Q: The target is a DUF2441 domain-containing protein from Rhodomicrobium: MQRTYFHCAPLPLHIGSIIYQGNWGRLFSLYEAKPGEGLPTNAFKEVVLELSRKLYAPDAPSRLDCVFVTPTIEEAIAFRNKYQRTNLIYEVTPVGEAPPLHVGSYELALAPYPQKYFQAIFDMGRDYWTVPATANREVLIGSPVRIEHMCEVPTPPALVFT

The starting nanobody is: QVQLQQSGGGLVQAGGSLRLSCAASGRTFSRYNMGWFRQAPGKEREFVGGIRSKDGSTTYADSVRGRFTISRDDAKATVYLQMNSLKPEDTAVYYCATTESSNSLRRMNVYLIWGQGTQVTVSS

Structure prediction before any mutation:
């Protein structure tokens, strides 16, 4: 019996549907440079994370070619409430045997830069691939996953505008 | 759902031996690769050795190679760390961990489930 994980997705999906790796990476393939504009912050972070992967954890799945899941429903709900408030949560299982995995901290990858960011960004890149995640875990799965069922979860709390 | 229960630690004189056990719950033990790590006071957790389920192959940190041996008993759903020729430098809390991943067993970030830890103390 394979371990199950939890995945946030924006649309209803049938039981048995397959989610393929690379959805996050495909979003960045749509980005276009414009003269006089800097790179979007999230794209810059992902470049650093991918280069750091090649240096520190070359056998780990790329964030740009994986499925993002969480080990527990509680972690999926927390992530959904913070970053993907309209998404549904599914139980999923990896397709195939023994896929490449990486257990990281999504807070480390997604946190805002400090004002003096230059050294901090190198540290973020190294730490994401080398420091064990203790909370706010995301698991990168280097294979497709199959939908087992949709989880019954509370709606997100209302946002406070202050 | 797998849980790991560790046993077998304690106090031993330098040059002595200990055997640590890591028992897994559930019927899926045969698909898990297992790693052993240790953490001395004030130091970072470090790789000790690992064993793959598929072919039983093992790998070890240089500091323990030739002294420590990892084995598994699928019938008992248990992995063992046999520690021989113990040195005071081997004093640490020892942790076992599991992954279903095909990745290198040396990286802590491939493991989802960790045992509770077992203290090993080697006196001179």

A: All structures and outcomes discussed here are computed predictions, not laboratory measurements.

Q: Numbering each chain sequentially, what does R31V/R107T do to the nanobody?

A: The modelled interaction gets much weaker, with no reliable binding pose. In the starting design, our first reference, R31 in CDR1 rests against target M1 and Q2, while R107 in CDR3 forms a salt bridge with target D59 and a hydrogen bond with target H102. Short, uncharged replacements probably cannot do those jobs, though either loss could be responsible.

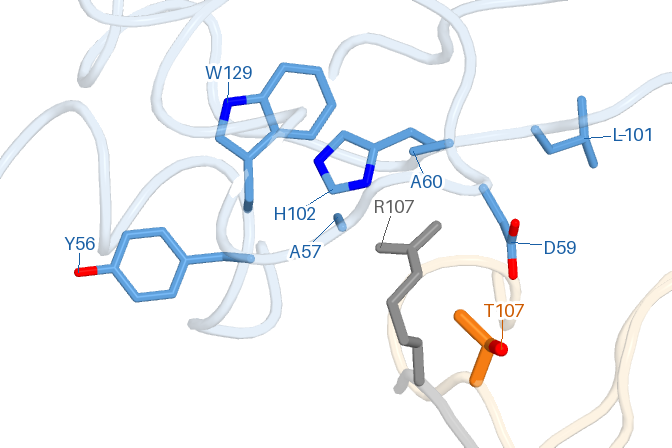
R107T is shown with the old side chain in gray, the new one in orange and target residues, including D59 and H102, in blue. The close-ups each come from a single predicted structure, whose polar contacts are dashed; the discussion ignores those that don't recur across predictions.

Q: What about Y111F/L112Y in CDR3?

A: It is predicted to be deleterious. Binder position 111 only grazes target V103 either way. Binder L112 sits against target Y5, P71 and V103; tyrosine adds hydrogen bonds to target R3, Y5 and R137 but gives up P71. Binder T28 also loses target M1. Nonpolar fit may matter more here than extra hydrogen bonds.

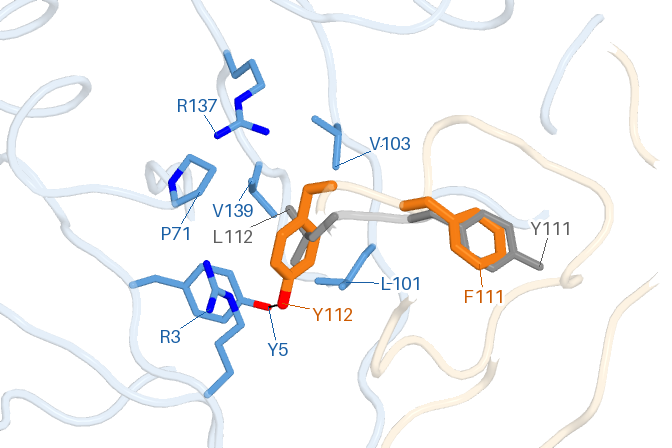
Y111F/L112Y appears beside target R3, Y5, P71 and V103.

Q: And S101G/V110L, in the same loop?

A: This mutant is predicted to be beneficial and becomes the reference. Glycine gives up the serine's hydrogen bonds to the backbone of target P99 and L101, and binder L110 makes only glancing contact. However, binder R107 gains a hydrogen bond to the backbone of target W129. Glycine's flexibility may let the loop settle better, but the leucine could also contribute.

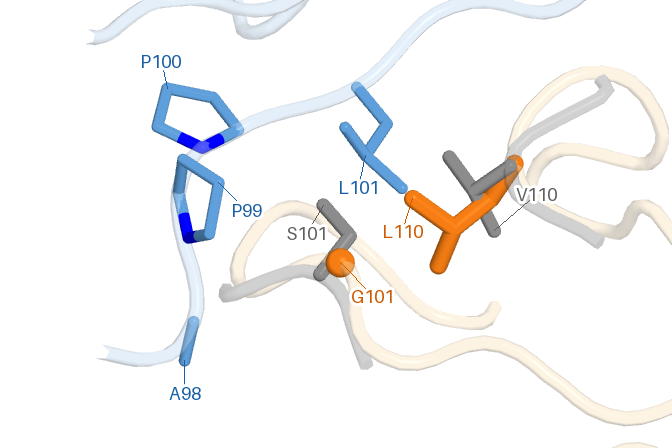
S101G/V110L is shown with target A98 through L101.

Q: What happens with R52S/G101S?

A: The modelled interaction weakens greatly, and the nanobody cannot be placed with confidence. Its R52, in CDR2, has no consistent target contact in the reference, and G101 only brushes the surface, so contacts do not explain this. Since the starting design accommodates S101, an indirect, structural role for R52 is plausible.

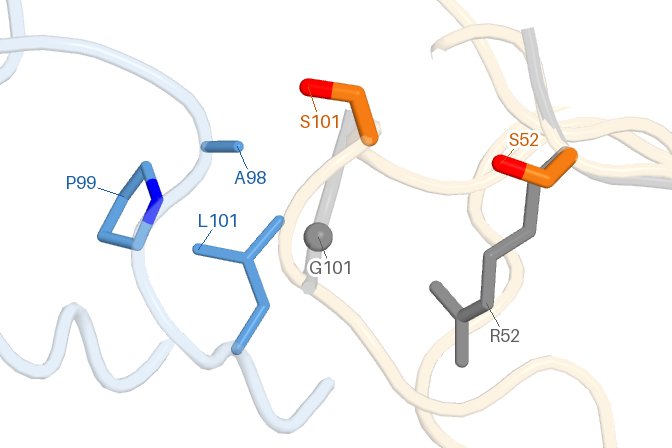
R52S/G101S is laid onto the reference pose near target A98, P99 and L101.

Q: How does N33S/M34A, in CDR1, fare?

A: The modelled interaction gets stronger, and both substitutions join the reference. Neither position steadily touches the target before or after, so the contacts offer no explanation. Smaller side chains might change how the binding loops are supported.

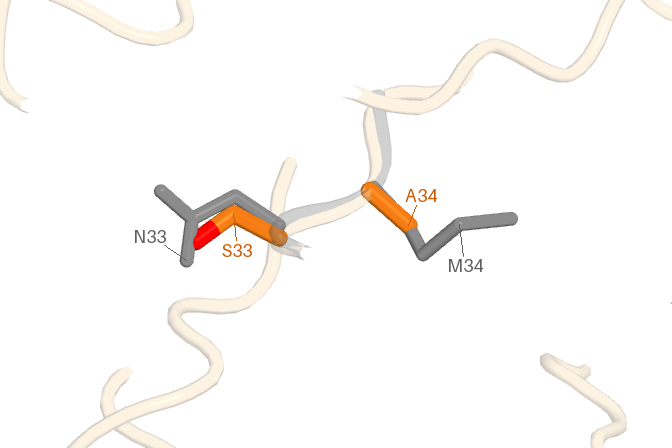
N33S/M34A is shown with no target residue near enough to draw.

Q: What does R107A/L110T do?

A: It is predicted to be strongly deleterious. Alanine loses everything the arginine supplies: contact with target A57, the salt bridge to D59, and hydrogen bonds to H102 and the W129 backbone. Binder position 110 stays marginal. The arginine's lost reach and charge are the likelier cause, though the pair does not isolate them.

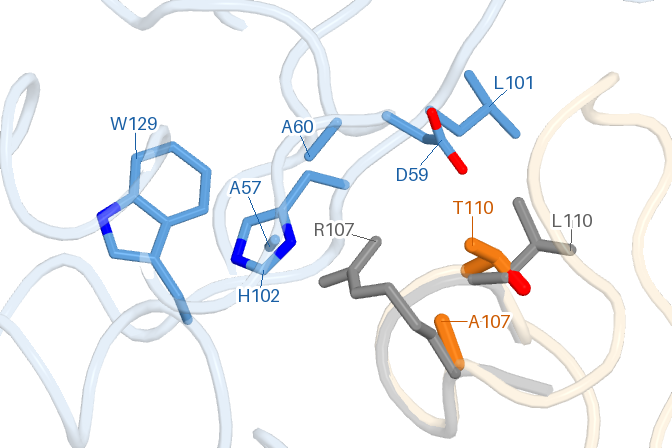
R107A/L110T appears with target A57, D59, H102 and W129.

Q: And E100D/Y111I, both in CDR3?

A: The modelled interaction gets much weaker, leaving no dependable pose. In the reference, binder E100 skims several target residues, including R3 and Y5, and binder Y111 skims target V103. Such light contacts hardly account for the drop; a change in loop shape might.

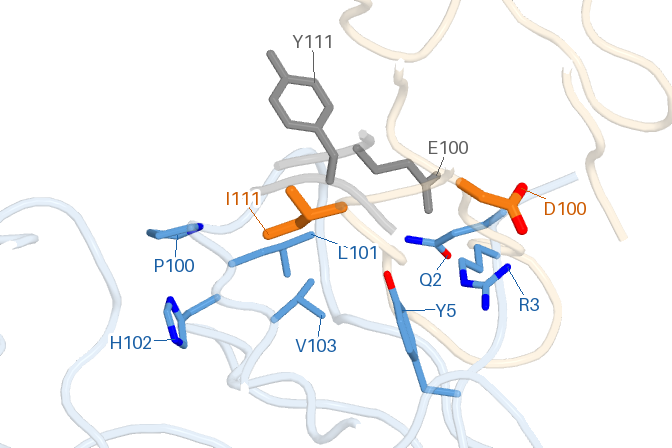
E100D/Y111I is overlaid on the reference pose beside target R3, Y5 and V103.

Q: What about S102V/L112M?

A: This pair is predicted to be deleterious. Valine lies against target A98, P99 and P100 and keeps a backbone hydrogen bond, but lacks the hydroxyl with which serine can bond to the A98 backbone. Methionine retains most of the leucine's contacts but loses target R3. Either loss could matter.

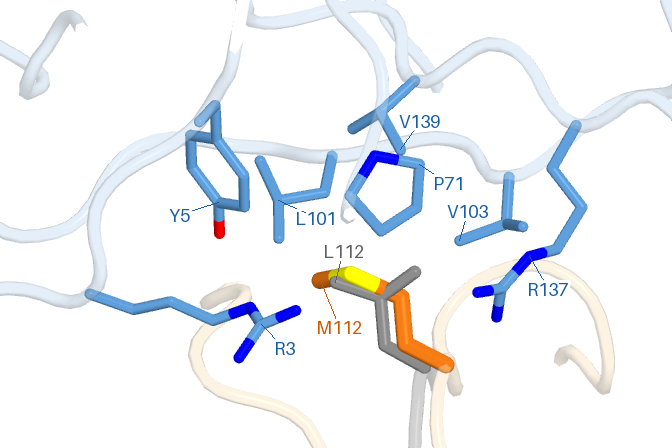
L112M is shown among target R3, Y5, P71 and V103.

Q: How does G101S/S104N compare with the reference?

A: The modelled interaction gets weaker. Binder S101 bonds to the backbone of target P99, binder N104 engages target D59, and the nanobody's E100 and R107 gain contacts. Yet its S102 loses its hold on target A98 and P99. That hold may be worth more than the additions.

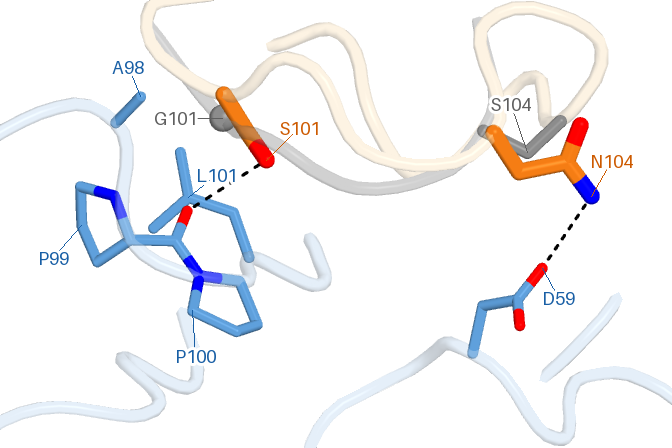
G101S/S104N appears with target D59, A98 and P99.

Q: What does Y32V/E100D give?

A: It is predicted to be neutral, so the reference stays. CDR1 position 32 loses a faint contact with target R3, while binder D100 settles against that arginine. Binder N103 gains a hydrogen bond to the target D59 backbone, and binder L112 loses target R3 and P71. Aspartate being tolerated here suggests that Y111I is the larger problem in E100D/Y111I.

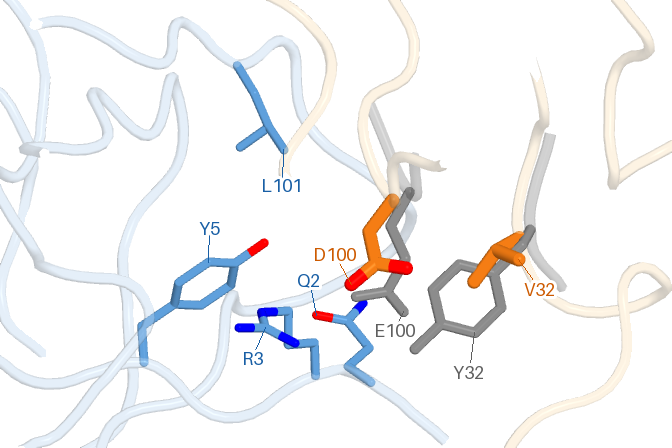
Y32V/E100D is shown near target Q2, R3 and Y5.

Q: And N109T/L112D, in CDR3?

A: This mutant is predicted to be highly deleterious. Threonine keeps the backbone pairing with target V103 and bonds to target H102, but loses the asparagine's hydrogen bonds to the backbone of target V103 and V131. Aspartate forms a salt bridge with target R3 while abandoning Y5 and P71, and binder R107 loses target W129. A new charge pair probably cannot repay the lost hydrogen bonds and nonpolar contact.

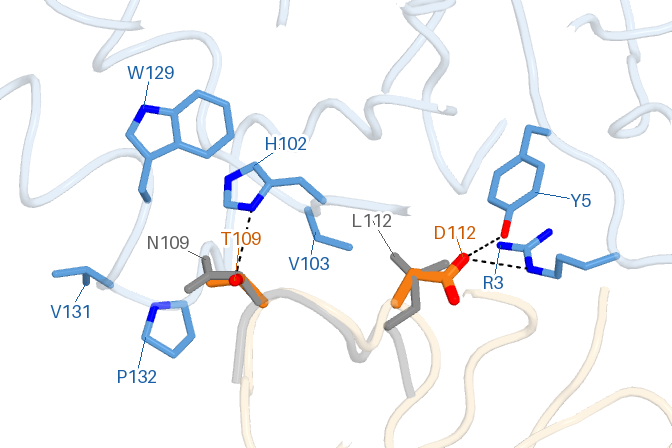
N109T/L112D appears with target R3, Y5, H102, V103 and V131.

Q: What happens with N103G/S104Y?

A: The modelled interaction gets stronger, making this the reference. Glycine gives up the asparagine's contacts with target P100 and L101. Tyrosine keeps the backbone hydrogen bond to target D59 and also leans against that residue. Binder S102 gains a backbone pairing with target L101, and binder R107 closes against target D59 and A60 while releasing W129. A flexible glycine beside a broad ring may seat CDR3 better, though neither can be credited alone.

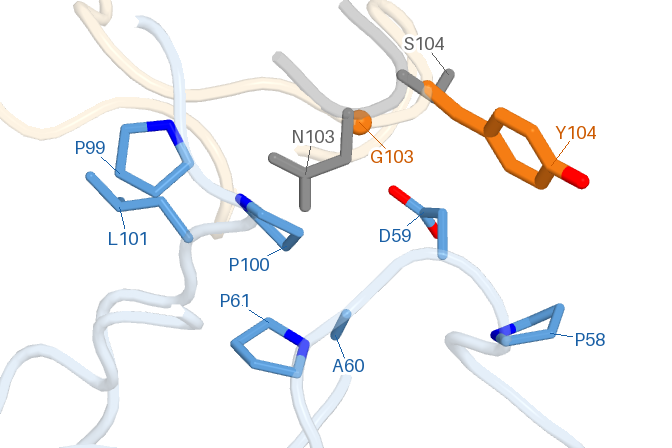
N103G/S104Y is shown beside target D59, A60, P100 and L101.

Q: What about T99M/S102Y, also in CDR3?

A: It is predicted to be strongly deleterious, and no convincing pose emerges. In the reference, binder T99 scarcely reaches target L101, whereas binder S102 bonds to the backbone of target A98, P99 and L101. Bulkier side chains may prevent that close approach.

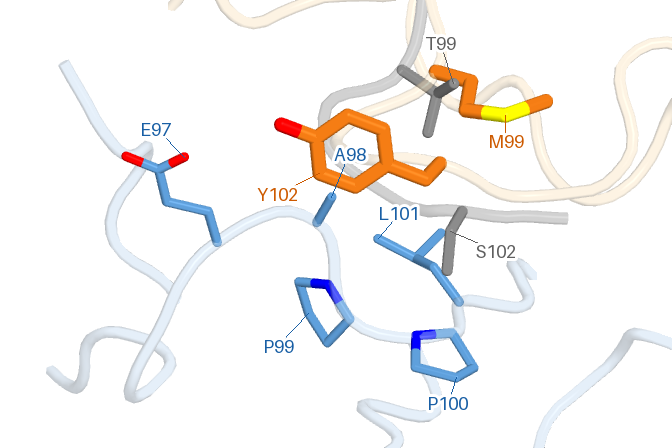
T99M/S102Y is laid onto the reference pose along target E97 through L101.

Q: How does Y104F/L110P fare?

A: The modelled interaction becomes far weaker, with the nanobody's placement uncertain. Phenylalanine removes the hydroxyl from binder Y104, which adjoins target D59. Binder L110 has little contact to lose, but proline restricts the backbone and could disturb the neighboring N109's pairing with target V103.

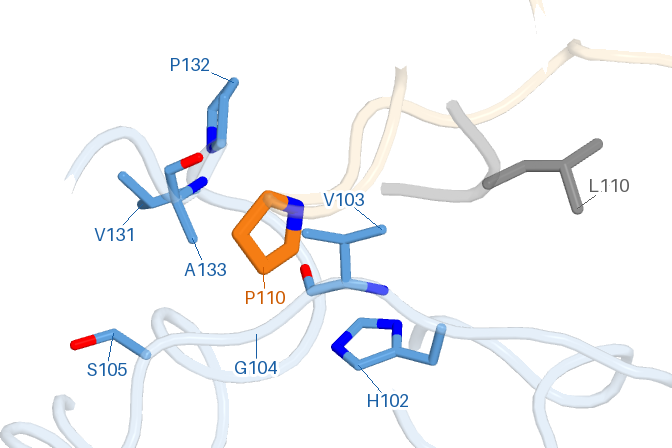
L110P is overlaid on the reference pose near target H102, V103 and P132.

Q: And T99L/G101T?

A: The pair is predicted to be highly deleterious and yields no trustworthy pose. Both original residues only brush the target around its L101. Lost contacts therefore explain little, but larger side chains may crowd the loop or alter its turn.

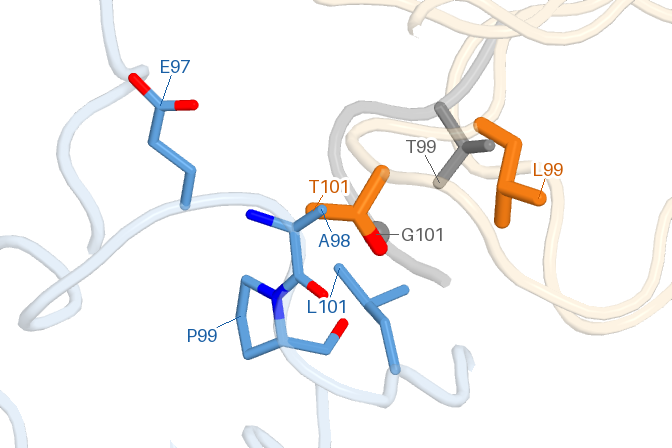
T99L/G101T is placed on the reference pose beside target A98, P99 and L101.

Q: What does Y104F/L112F do?

A: The modelled interaction gets much weaker. Binder F104 keeps the tyrosine's contacts with target D59. Binder F112 gains a backbone hydrogen bond to target R137 but loses P71, and binder R31 loses a salt bridge with target E97. As with L112Y, a ring may fit this patch poorly, although a cost from Y104F cannot be excluded.

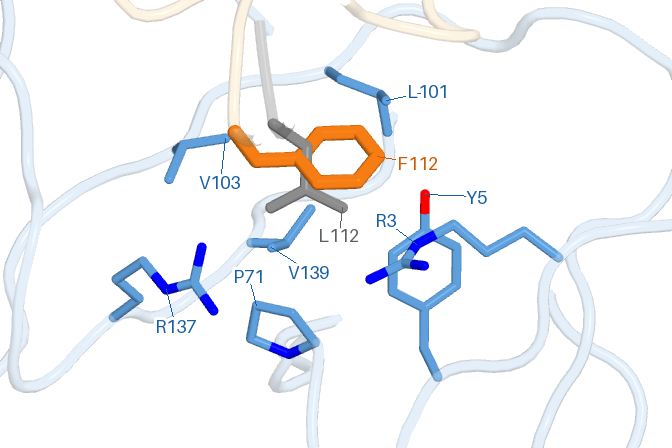
L112F appears among target R3, P71, V103 and R137.

Q: What about G101W/R107Y?

A: It is predicted to be strongly deleterious, with no well-defined pose. Tyrosine cannot reproduce the arginine's salt bridge to target D59 and is unlikely to match its bonds to target L101 and H102. Tryptophan adds great bulk where the reference has no side chain. Either could unseat CDR3.

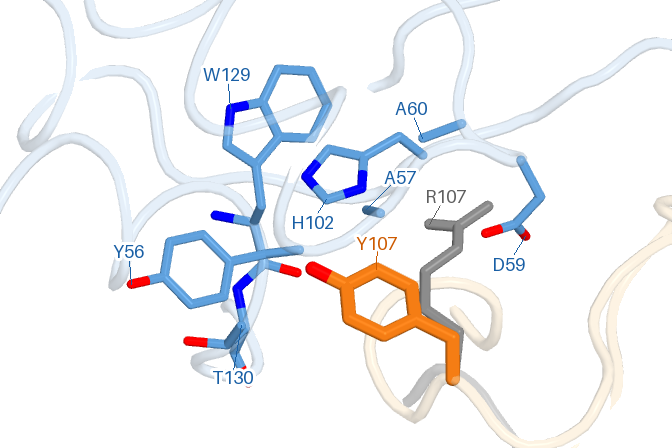
R107Y is laid onto the reference pose near target A57, D59, A60 and H102.

Q: Which design comes out best overall?

A: The one carrying N33S/M34A/S101G/N103G/S104Y/V110L, whose modelled interaction is much stronger than the starting design's and whose interface is confidently predicted: QVQLQQSGGGLVQAGGSLRLSCAASGRTFSRYSAGWFRQAPGKEREFVGGIRSKDGSTTYADSVRGRFTISRDDAKATVYLQMNSLKPEDTAVYYCATTEGSGYLRRMNLYLIWGQGTQVTVSS

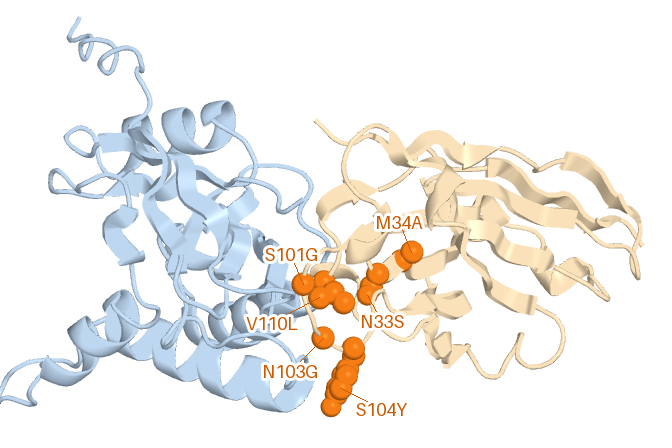
The whole final complex shows the target in pale blue and the nanobody in pale orange, with side chains that differ from the start as orange spheres.

Q: So what does this target want from a binder?

A: The predictions favor a CDR3 that lies close along the target's exposed backbone. A small, polar binder S102 bonds to target A98, P99 and L101, and binder N109 bonds to target V103 and V131. The long, positive binder R107 links target D59 and H102, while binder L112 supplies a branched, nonpolar fit against target R3, P71 and V103.

Around this core, binder Y104 rests on target D59, binder M108 on target P132, and binder E100 on target Q2 and R3. The nanobody's R31 and K54 both offer positive charge to target E97.

The predictions also favor glycine at binder positions 101 and 103 and smaller residues at 33 and 34. They disfavor replacing R107 or N109, enlarging positions 99, 101 or 102, putting proline at 110, and exchanging L112 for an aromatic residue, aspartate or methionine. Because the substitutions come in pairs, each single-position preference remains an inference.